# Substitutions in a minibinder against a putative pterin-4-alpha-carbinolamine dehydratase

The target, a putative pterin-4-alpha-carbinolamine dehydratase from Actinomycetes: MLSDDEVARALQDLTGWTGDARSISRTWTVKGFNGAVQLANVVAWAANRANHHPDIRIHDYKCVTVTSLTHDEGGTTEHDLALARRLNGILDA

The starting design, a 70-residue minibinder: SLEEELEEEIKEKLKGEDPEETKEIVFIFKVLYSESPETALDFAELILEKGLPSEEEVEEFARRFVKKLR

Predicted complex (target, then binder):
Amino acid sequence: MLSDDEVARALQDLTGWTGDARSISRTWTVKGFNGAVQLANVVAWAANRANHHPDIRIHDYKCVTVTSLTHDEGGTTEHDLALARRLNGILDA
Amino acid sequence: SLEEELEEEIKEKLKGEDPEETKEIVFIFKVLYSESPETALDFAELILEKGLPSEEEVEEFARRFVKKLR
Repeated sequence: MLSDDEVARALQDLTGWTGDARSISRTWTVKGFNGAVQLANVVAWAANRANHHPDIRIHDYKCVTVTSLTHDEGGTTEHDLALARRLNGILDA
Repeated sequence: SLEEELEEEIKEKLKGEDPEETKEIVFIFKVLYSESPETALDFAELILEKGLPSEEEVEEFARRFVKKLR
């Protein structure tokens, strides 16, 4: 489990991600509801490849918020940061 | 339908591969098809020519697809 300071330092290089030792999250906005559902499917694929599964929330009809923590550790770990890097590499391109 | 026909061709092409990887590839094809049949057709063509795509190849198609959503 990472400290608040360790997470803050790691997030400096992770565009759009916020959080602390408890969890990290990011929101993407897309064109509409169908797009949000399909972006959630892309996140699900990446989570399965990473063998690390975040909370995925579709809200405000075109927004998707991904929240990641390591439940066994009760907070943010390198697994959450790795997932965030992978998602940025796919979703920001 | 064309989608159903290509799905079956993909399954046949990958029949010797790991079943879980094949299920994942078919799922990806169907997701792509739902919003971008053009992207899905290119993905299917790659598979029918070369077999299982690499993780990097799947990510490239994912990037193309996400651009259409944003």

The site is mostly helical. One stretch of the target presents Gln38, Asn41, Val42, Trp45 and Arg49, while its C-terminal region adds Arg86 and Gly89 through Ala93. The binder meets this mix of hydrophobic, polar and positively charged groups with helices 2 and 4. All structures are computed, and every effect on binding is a prediction drawn from them rather than a measurement.

## Trial 1: Glu24Arg, Lys67His, Leu69Phe

If the binder carried Glu24Arg, Lys67His and Leu69Phe, would its predicted binding get stronger?

Prediction: No, it would weaken greatly. Originally, Glu24 touches the target's Trp45 and pairs with its Arg49, Lys67 rests on target Ala93, and Leu69 lies against target Gln38 and Leu39. The variant cannot be placed reliably. Charge repulsion at 24 or crowding at 69 is plausible, but neither is isolated.

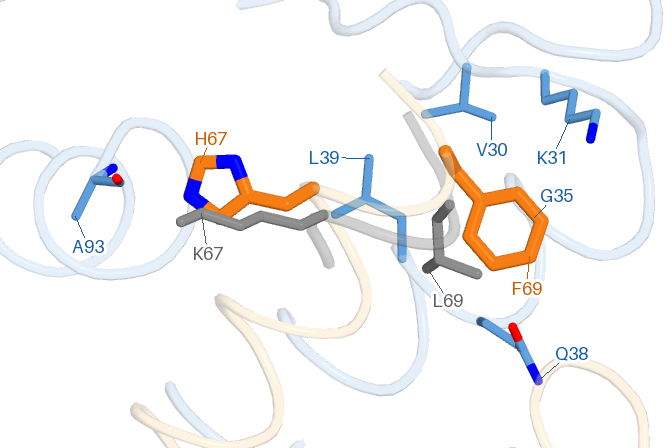
Leu69Phe and Lys67His, with old side chains gray and new ones orange, near target residues in blue, including Gln38, Leu39 and Ala93. Dashes in these pictures mark polar contacts in a single prediction; the text counts only contacts that most of the models share.

## Trial 2: Val58Phe, Lys67Trp

Would swapping the running best for the Val58Phe and Lys67Trp variant improve the design?

Prediction: No, a large setback. Val58 sits against the target's Trp45, and Lys67 against its Ala93. With bulky aromatics at both positions, no dependable binding arrangement emerges, perhaps because one or both lack room. The starting design remains the running best.

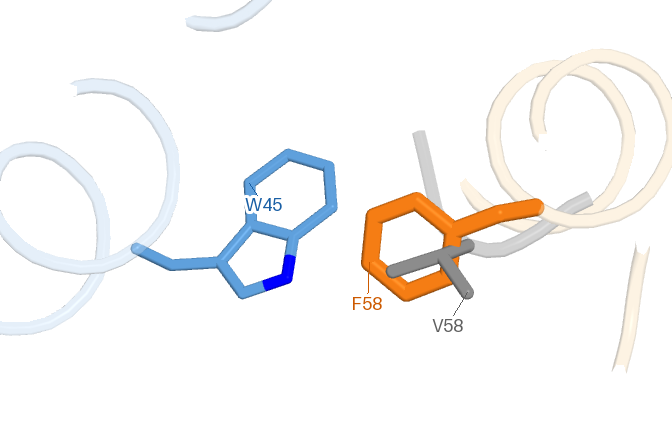
Val58Phe beside target Trp45, with the variant laid onto the earlier design's pose.

## Trial 3: Thr22Val

In terms of predicted binding, is Thr22Val an improvement or a regression?

Prediction: A large improvement, and it is carried forward. Neither side chain at this helix 2 position steadily touches the target. Elsewhere, the binder's Arg63 and Leu69 gain packing against target Gly89 and Gly35 respectively, while its Glu24 lets go of target Trp45. These shifts do not clearly explain the gain. Replacing a hydroxyl with a methyl may help the binder's own packing.

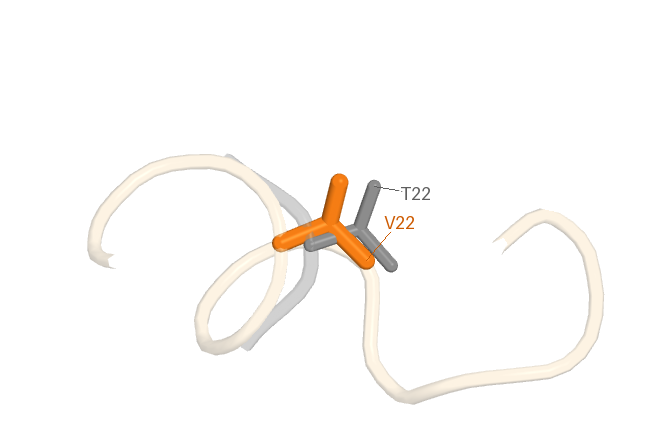
Thr22Val, with no target residue near enough to draw.

## Trial 4: Val31Ala

What verdict would you give Val31Ala for binding the target?

Prediction: Unfavourable; binding goes down. Val31 presses against the target's Asn41, whereas alanine only grazes its Gln38. Among other losses, binder Ile28 parts from target Trp45. Alanine is probably too short to fill this space, and valine stays.

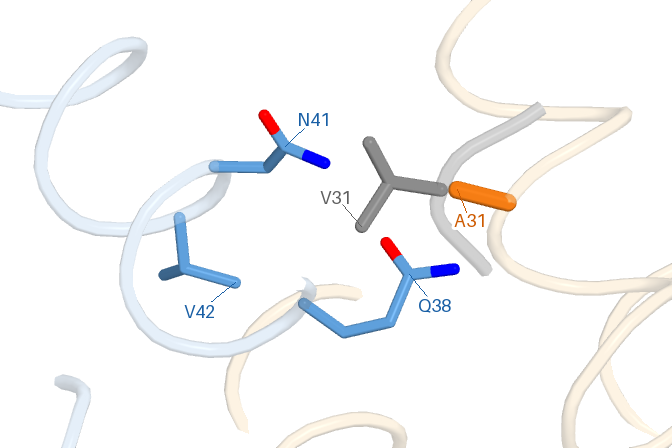
Val31Ala near target Gln38, Asn41 and Val42.

## Trial 5: Ser36Asp, Glu55Asp, Arg70Lys

With Ser36Asp, Glu55Asp and Arg70Lys, would the binder be expected to hold more tightly?

Prediction: Yes, binding would get stronger, and all three join the running best. Asp55 preserves the salt bridges to target Arg49 and Arg86, and Lys70 preserves the hydrogen bond to the backbone of target Leu91. Loop position 36 has no steady target contact in either form. Binder Phe27 gains contact with target Trp45, which may help, but no single substitution can take the credit.

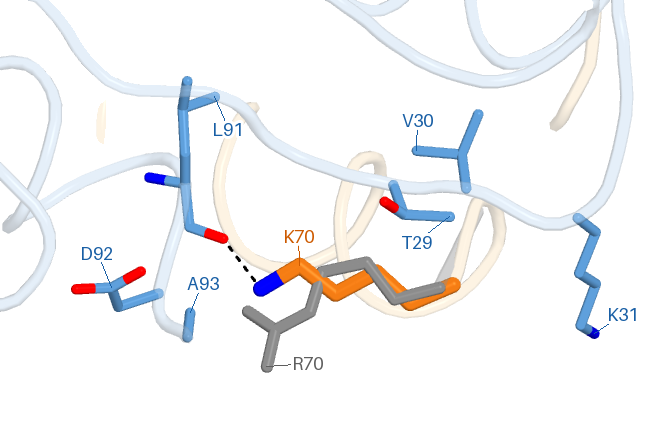
Arg70Lys near target residues including Lys31, Leu91 and Asp92.

## Trial 6: Val31Ala

Would adding Val31Ala to this updated running best improve it?

Prediction: No, a setback again. Valine's packing against target Asn41 gives way to faint contact with that residue and target Gln38. Binder Ile28 and Glu35 newly reach target Val42 and Gln38, without making up the difference. The same result in two backgrounds suggests that valine's extra bulk is useful.

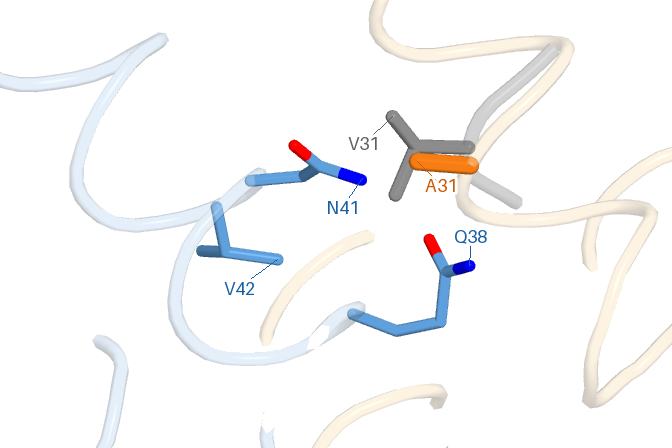
Val31Ala facing target Gln38, Asn41 and Val42.

## Trial 7: Phe27Gln, Glu49Lys, Asp55Val

Is the variant with Phe27Gln, Glu49Lys and Asp55Val an improvement or a regression?

Prediction: A large regression. Phe27 lies against target Asn41 and Trp45, while glutamine merely brushes Asn41. Val55 gives up the salt bridges to target Arg49 and Arg86 and offers little packing in return. The binder's own position 49 has no steady target contact either way. Thinner coverage around target Trp45 and Arg49 may be responsible, though the substitutions cannot be separated.

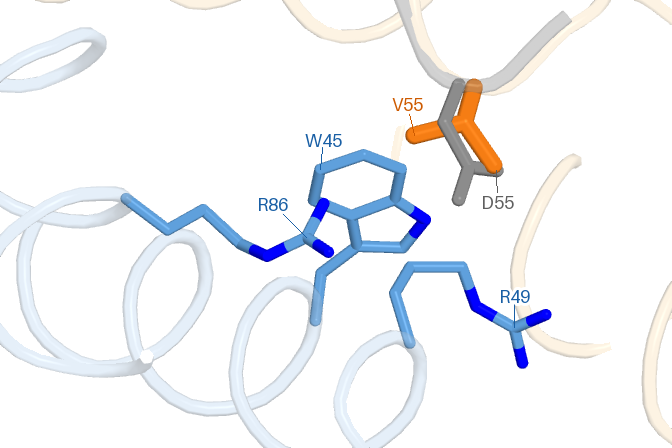
Asp55Val near target Trp45, Arg49 and Arg86.

## Trial 8: Arg63Ile

How would you judge Arg63Ile for binding the target?

Prediction: Unfavourable; binding drops sharply. Arg63 hydrogen-bonds to the backbone of target Gly89 and lies along target Ile90 and Ala93. Isoleucine keeps the latter contacts, but its side chain cannot donate a hydrogen bond. Binder Phe27 also leaves target Trp45, and salt bridges from binder Glu21 and Asp55 are lost. Arginine's reach and polar tip may therefore help position the whole binder.

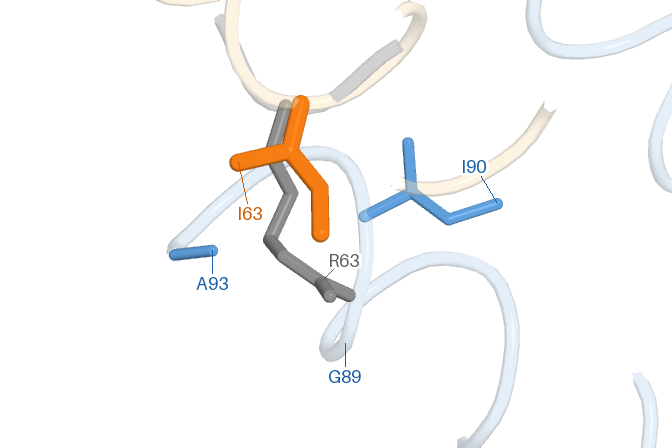
Arg63Ile beside target Gly89, Ile90 and Ala93.

## Trial 9: Ser34His, Asp55Trp, Lys70Gln

If the binder carried Ser34His, Asp55Trp and Lys70Gln, would its modelled binding strengthen?

Prediction: No, it would be much weaker. In the running best, Ser34 hydrogen-bonds to target Gln38, Asp55 pairs with target Arg49 and Arg86, and Lys70 bonds to the backbone of target Leu91. The variant's placement is too uncertain to show what survives. The rings may be too large, but any of the three changes could contribute.

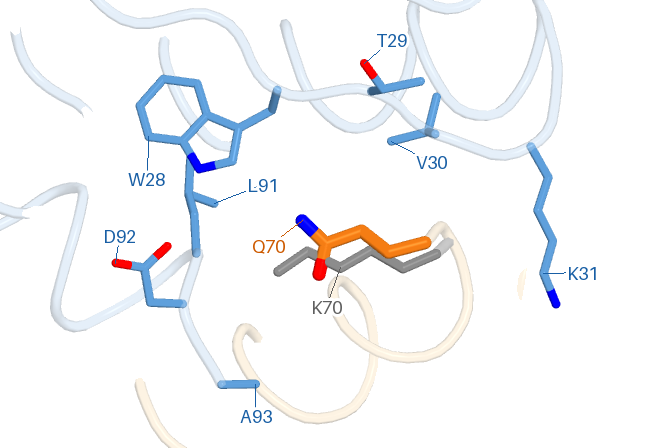
Lys70Gln near target residues including Trp28, Leu91 and Asp92.

## Trial 10: Glu21Gln, Phe65Arg

Would trading the running best for the Glu21Gln and Phe65Arg variant be a step forward?

Prediction: No, a major setback. Glu21 forms a salt bridge with target Arg49, and Phe65 covers target Gln38 and Val42. The variant yields no trustworthy complex. Putting a charge where a ring meets hydrophobic surface is a likely cost, though it is not tested alone.

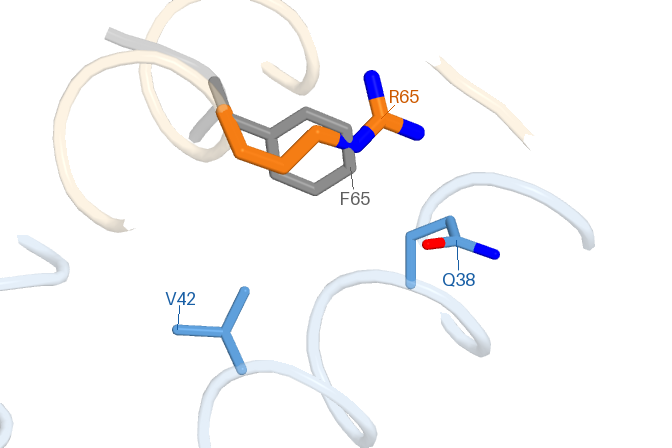
Phe65Arg beside target Gln38 and Val42.

## Trial 11: Lys70Gln

For predicted binding, is Lys70Gln alone an improvement or a regression?

Prediction: A large regression. Glutamine keeps the hydrogen bond to the backbone of target Leu91, so the local contact does not explain the result. Farther away, binder Glu21 and Phe27 lose target Arg49 and Trp45 respectively. A positive charge may matter near the target's Asp92, which pairs with Arg70 in the starting design.

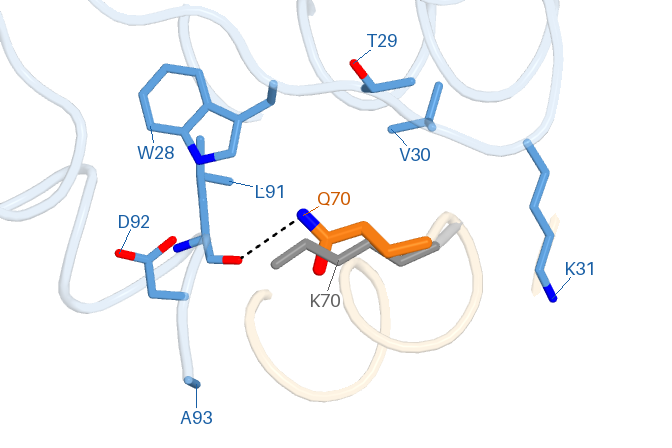
Lys70Gln with nearby target residues, including Leu91, Asp92 and Ala93.

## Trial 12: Asp55Leu

What verdict would you give Asp55Leu?

Prediction: Neutral; binding is about flat, and Asp55 stays. Leucine forfeits the salt bridges to target Arg49 and Arg86 but nestles against target Trp45 and Arg49. Binder Glu21 also loses its salt bridge. Hydrophobic packing apparently can stand in for charge pairing here, given a reach that the shorter valine of trial 7 seems to lack.

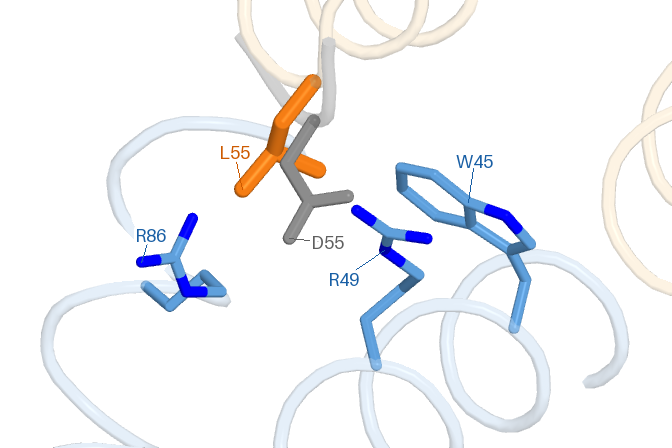
Asp55Leu among target Trp45, Arg49 and Arg86.

## Trial 13: Phe27Asn, Asp55Glu

Would Phe27Asn and Asp55Glu together strengthen the computed binding?

Prediction: No, it would weaken greatly. Asn27 loses the ring's contacts with target Asn41 and Trp45, although binder Glu24 now touches the latter. Glu55 keeps the salt bridges to target Arg49 and Arg86. Since glutamate also served in earlier designs, suspicion falls mainly on the small polar residue at 27, without proof.

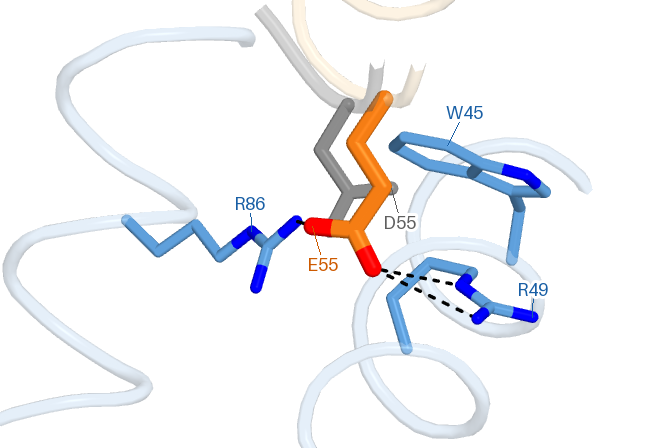
Asp55Glu near target Trp45, Arg49 and Arg86.

## Trial 14: Val31Ala, Asp36Ala

Would replacing the running best with the Val31Ala and Asp36Ala variant improve the design?

Prediction: No, a large setback. Ala31 again only skims target Gln38 and Asn41, and position 36 has no steady target contact before or after. The loss exceeds that from Val31Ala alone, suggesting that Asp36 helps indirectly, perhaps by shaping its loop.

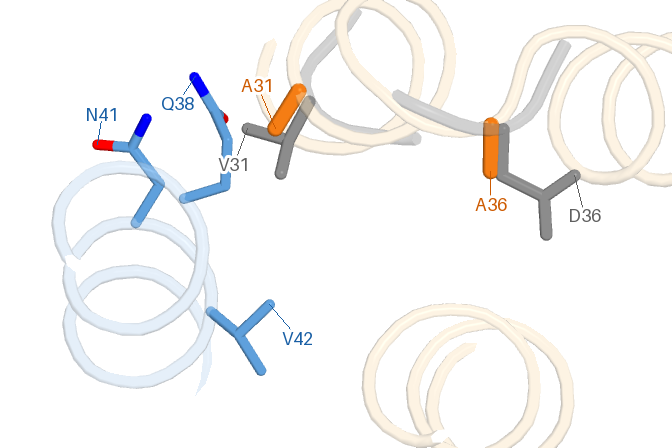
Val31Ala and Asp36Ala, shown with target Gln38, Asn41 and Val42.

## Trial 15: Ile28Leu, Ala62Leu

Is the Ile28Leu and Ala62Leu variant an improvement or a regression over the running best?

Prediction: An improvement, and both are kept. Ala62 hardly reaches target Val42 and Ile90, whereas leucine settles against target Val42 and Trp45. Leu28 touches that tryptophan just as isoleucine does. Binder Glu24 and Asp55 gain contact with it too, while binder Phe27 loses it. Filling spare hydrophobic space at 62 is a reasonable explanation, but Leu28 may share the credit.

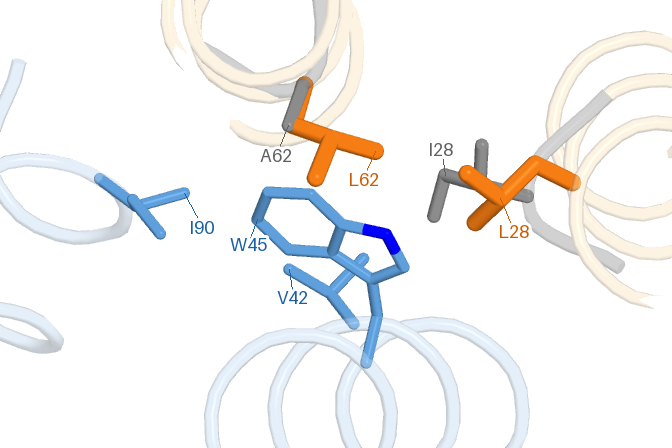
Ala62Leu and Ile28Leu near target Val42, Trp45 and Ile90.

## Trial 16: Lys11Arg, Phe27Leu, Leu41Lys

What is your verdict on Lys11Arg, Phe27Leu and Leu41Lys together?

Prediction: Neutral; binding stays about level, and the running best is unchanged. Binder positions 11 and 41 make no steady target contact in either form, and Leu27 drops the contact with target Asn41. The ring may matter less now that it no longer meets target Trp45, or leucine may preserve hydrophobic character that glutamine and asparagine lack.

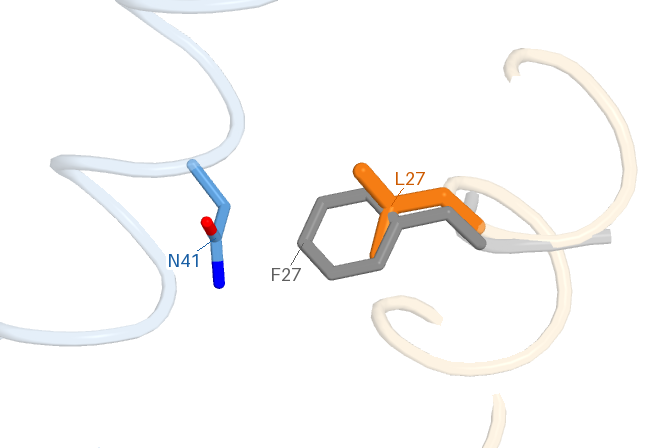
Phe27Leu near target Asn41.

## The best design

The overall best carries Thr22Val, Ile28Leu, Ser36Asp, Glu55Asp, Ala62Leu and Arg70Lys. It is predicted to bind far better than the starting design, with a confidently modelled interface.

Its sequence: SLEEELEEEIKEKLKGEDPEEVKEIVFLFKVLYSEDPETALDFAELILEKGLPSDEEVEEFLRRFVKKLK

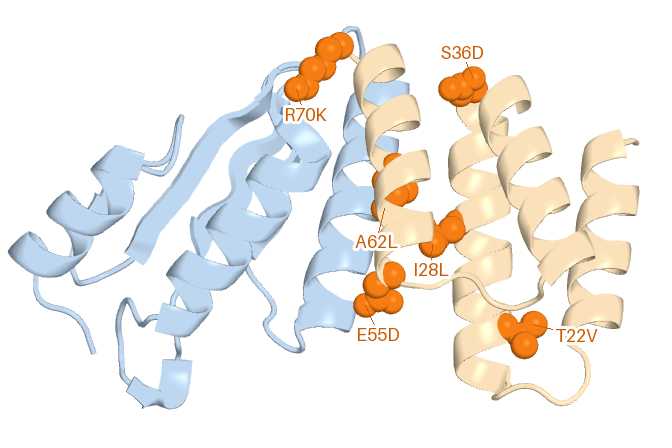
The final complex, with the target pale blue, the binder pale orange and side chains that differ from the start as orange spheres.

## What this target wants from a binder

The predictions favour hydrophobic coverage of the target's Trp45 and Val42, supplied by the binder's Leu28, Val58, Leu62, Phe65 and Val66. Binder Leu69 extends this patch to target Leu39, and valine suits binder position 31, against target Asn41, better than alanine does.

Around that patch, the favoured design sets binder Glu24, Asp55 and Glu59 against target Arg49 and Arg86, although leucine does about as well at 55. The binder's Arg63 and Lys70 offer long, positively charged side chains to the target's C-terminal backbone, and the neutral replacement tried at each is predicted to be very costly. Val22, and probably Asp36, help the binder without steadily touching the target.

The predictions also disfavour combinations that put polar or charged residues at binder positions 27 or 65, reverse the charge at 24, or add aromatic bulk at 34, 55, 58, 67 or 69. These warnings are less certain individually, because each substitution comes with others.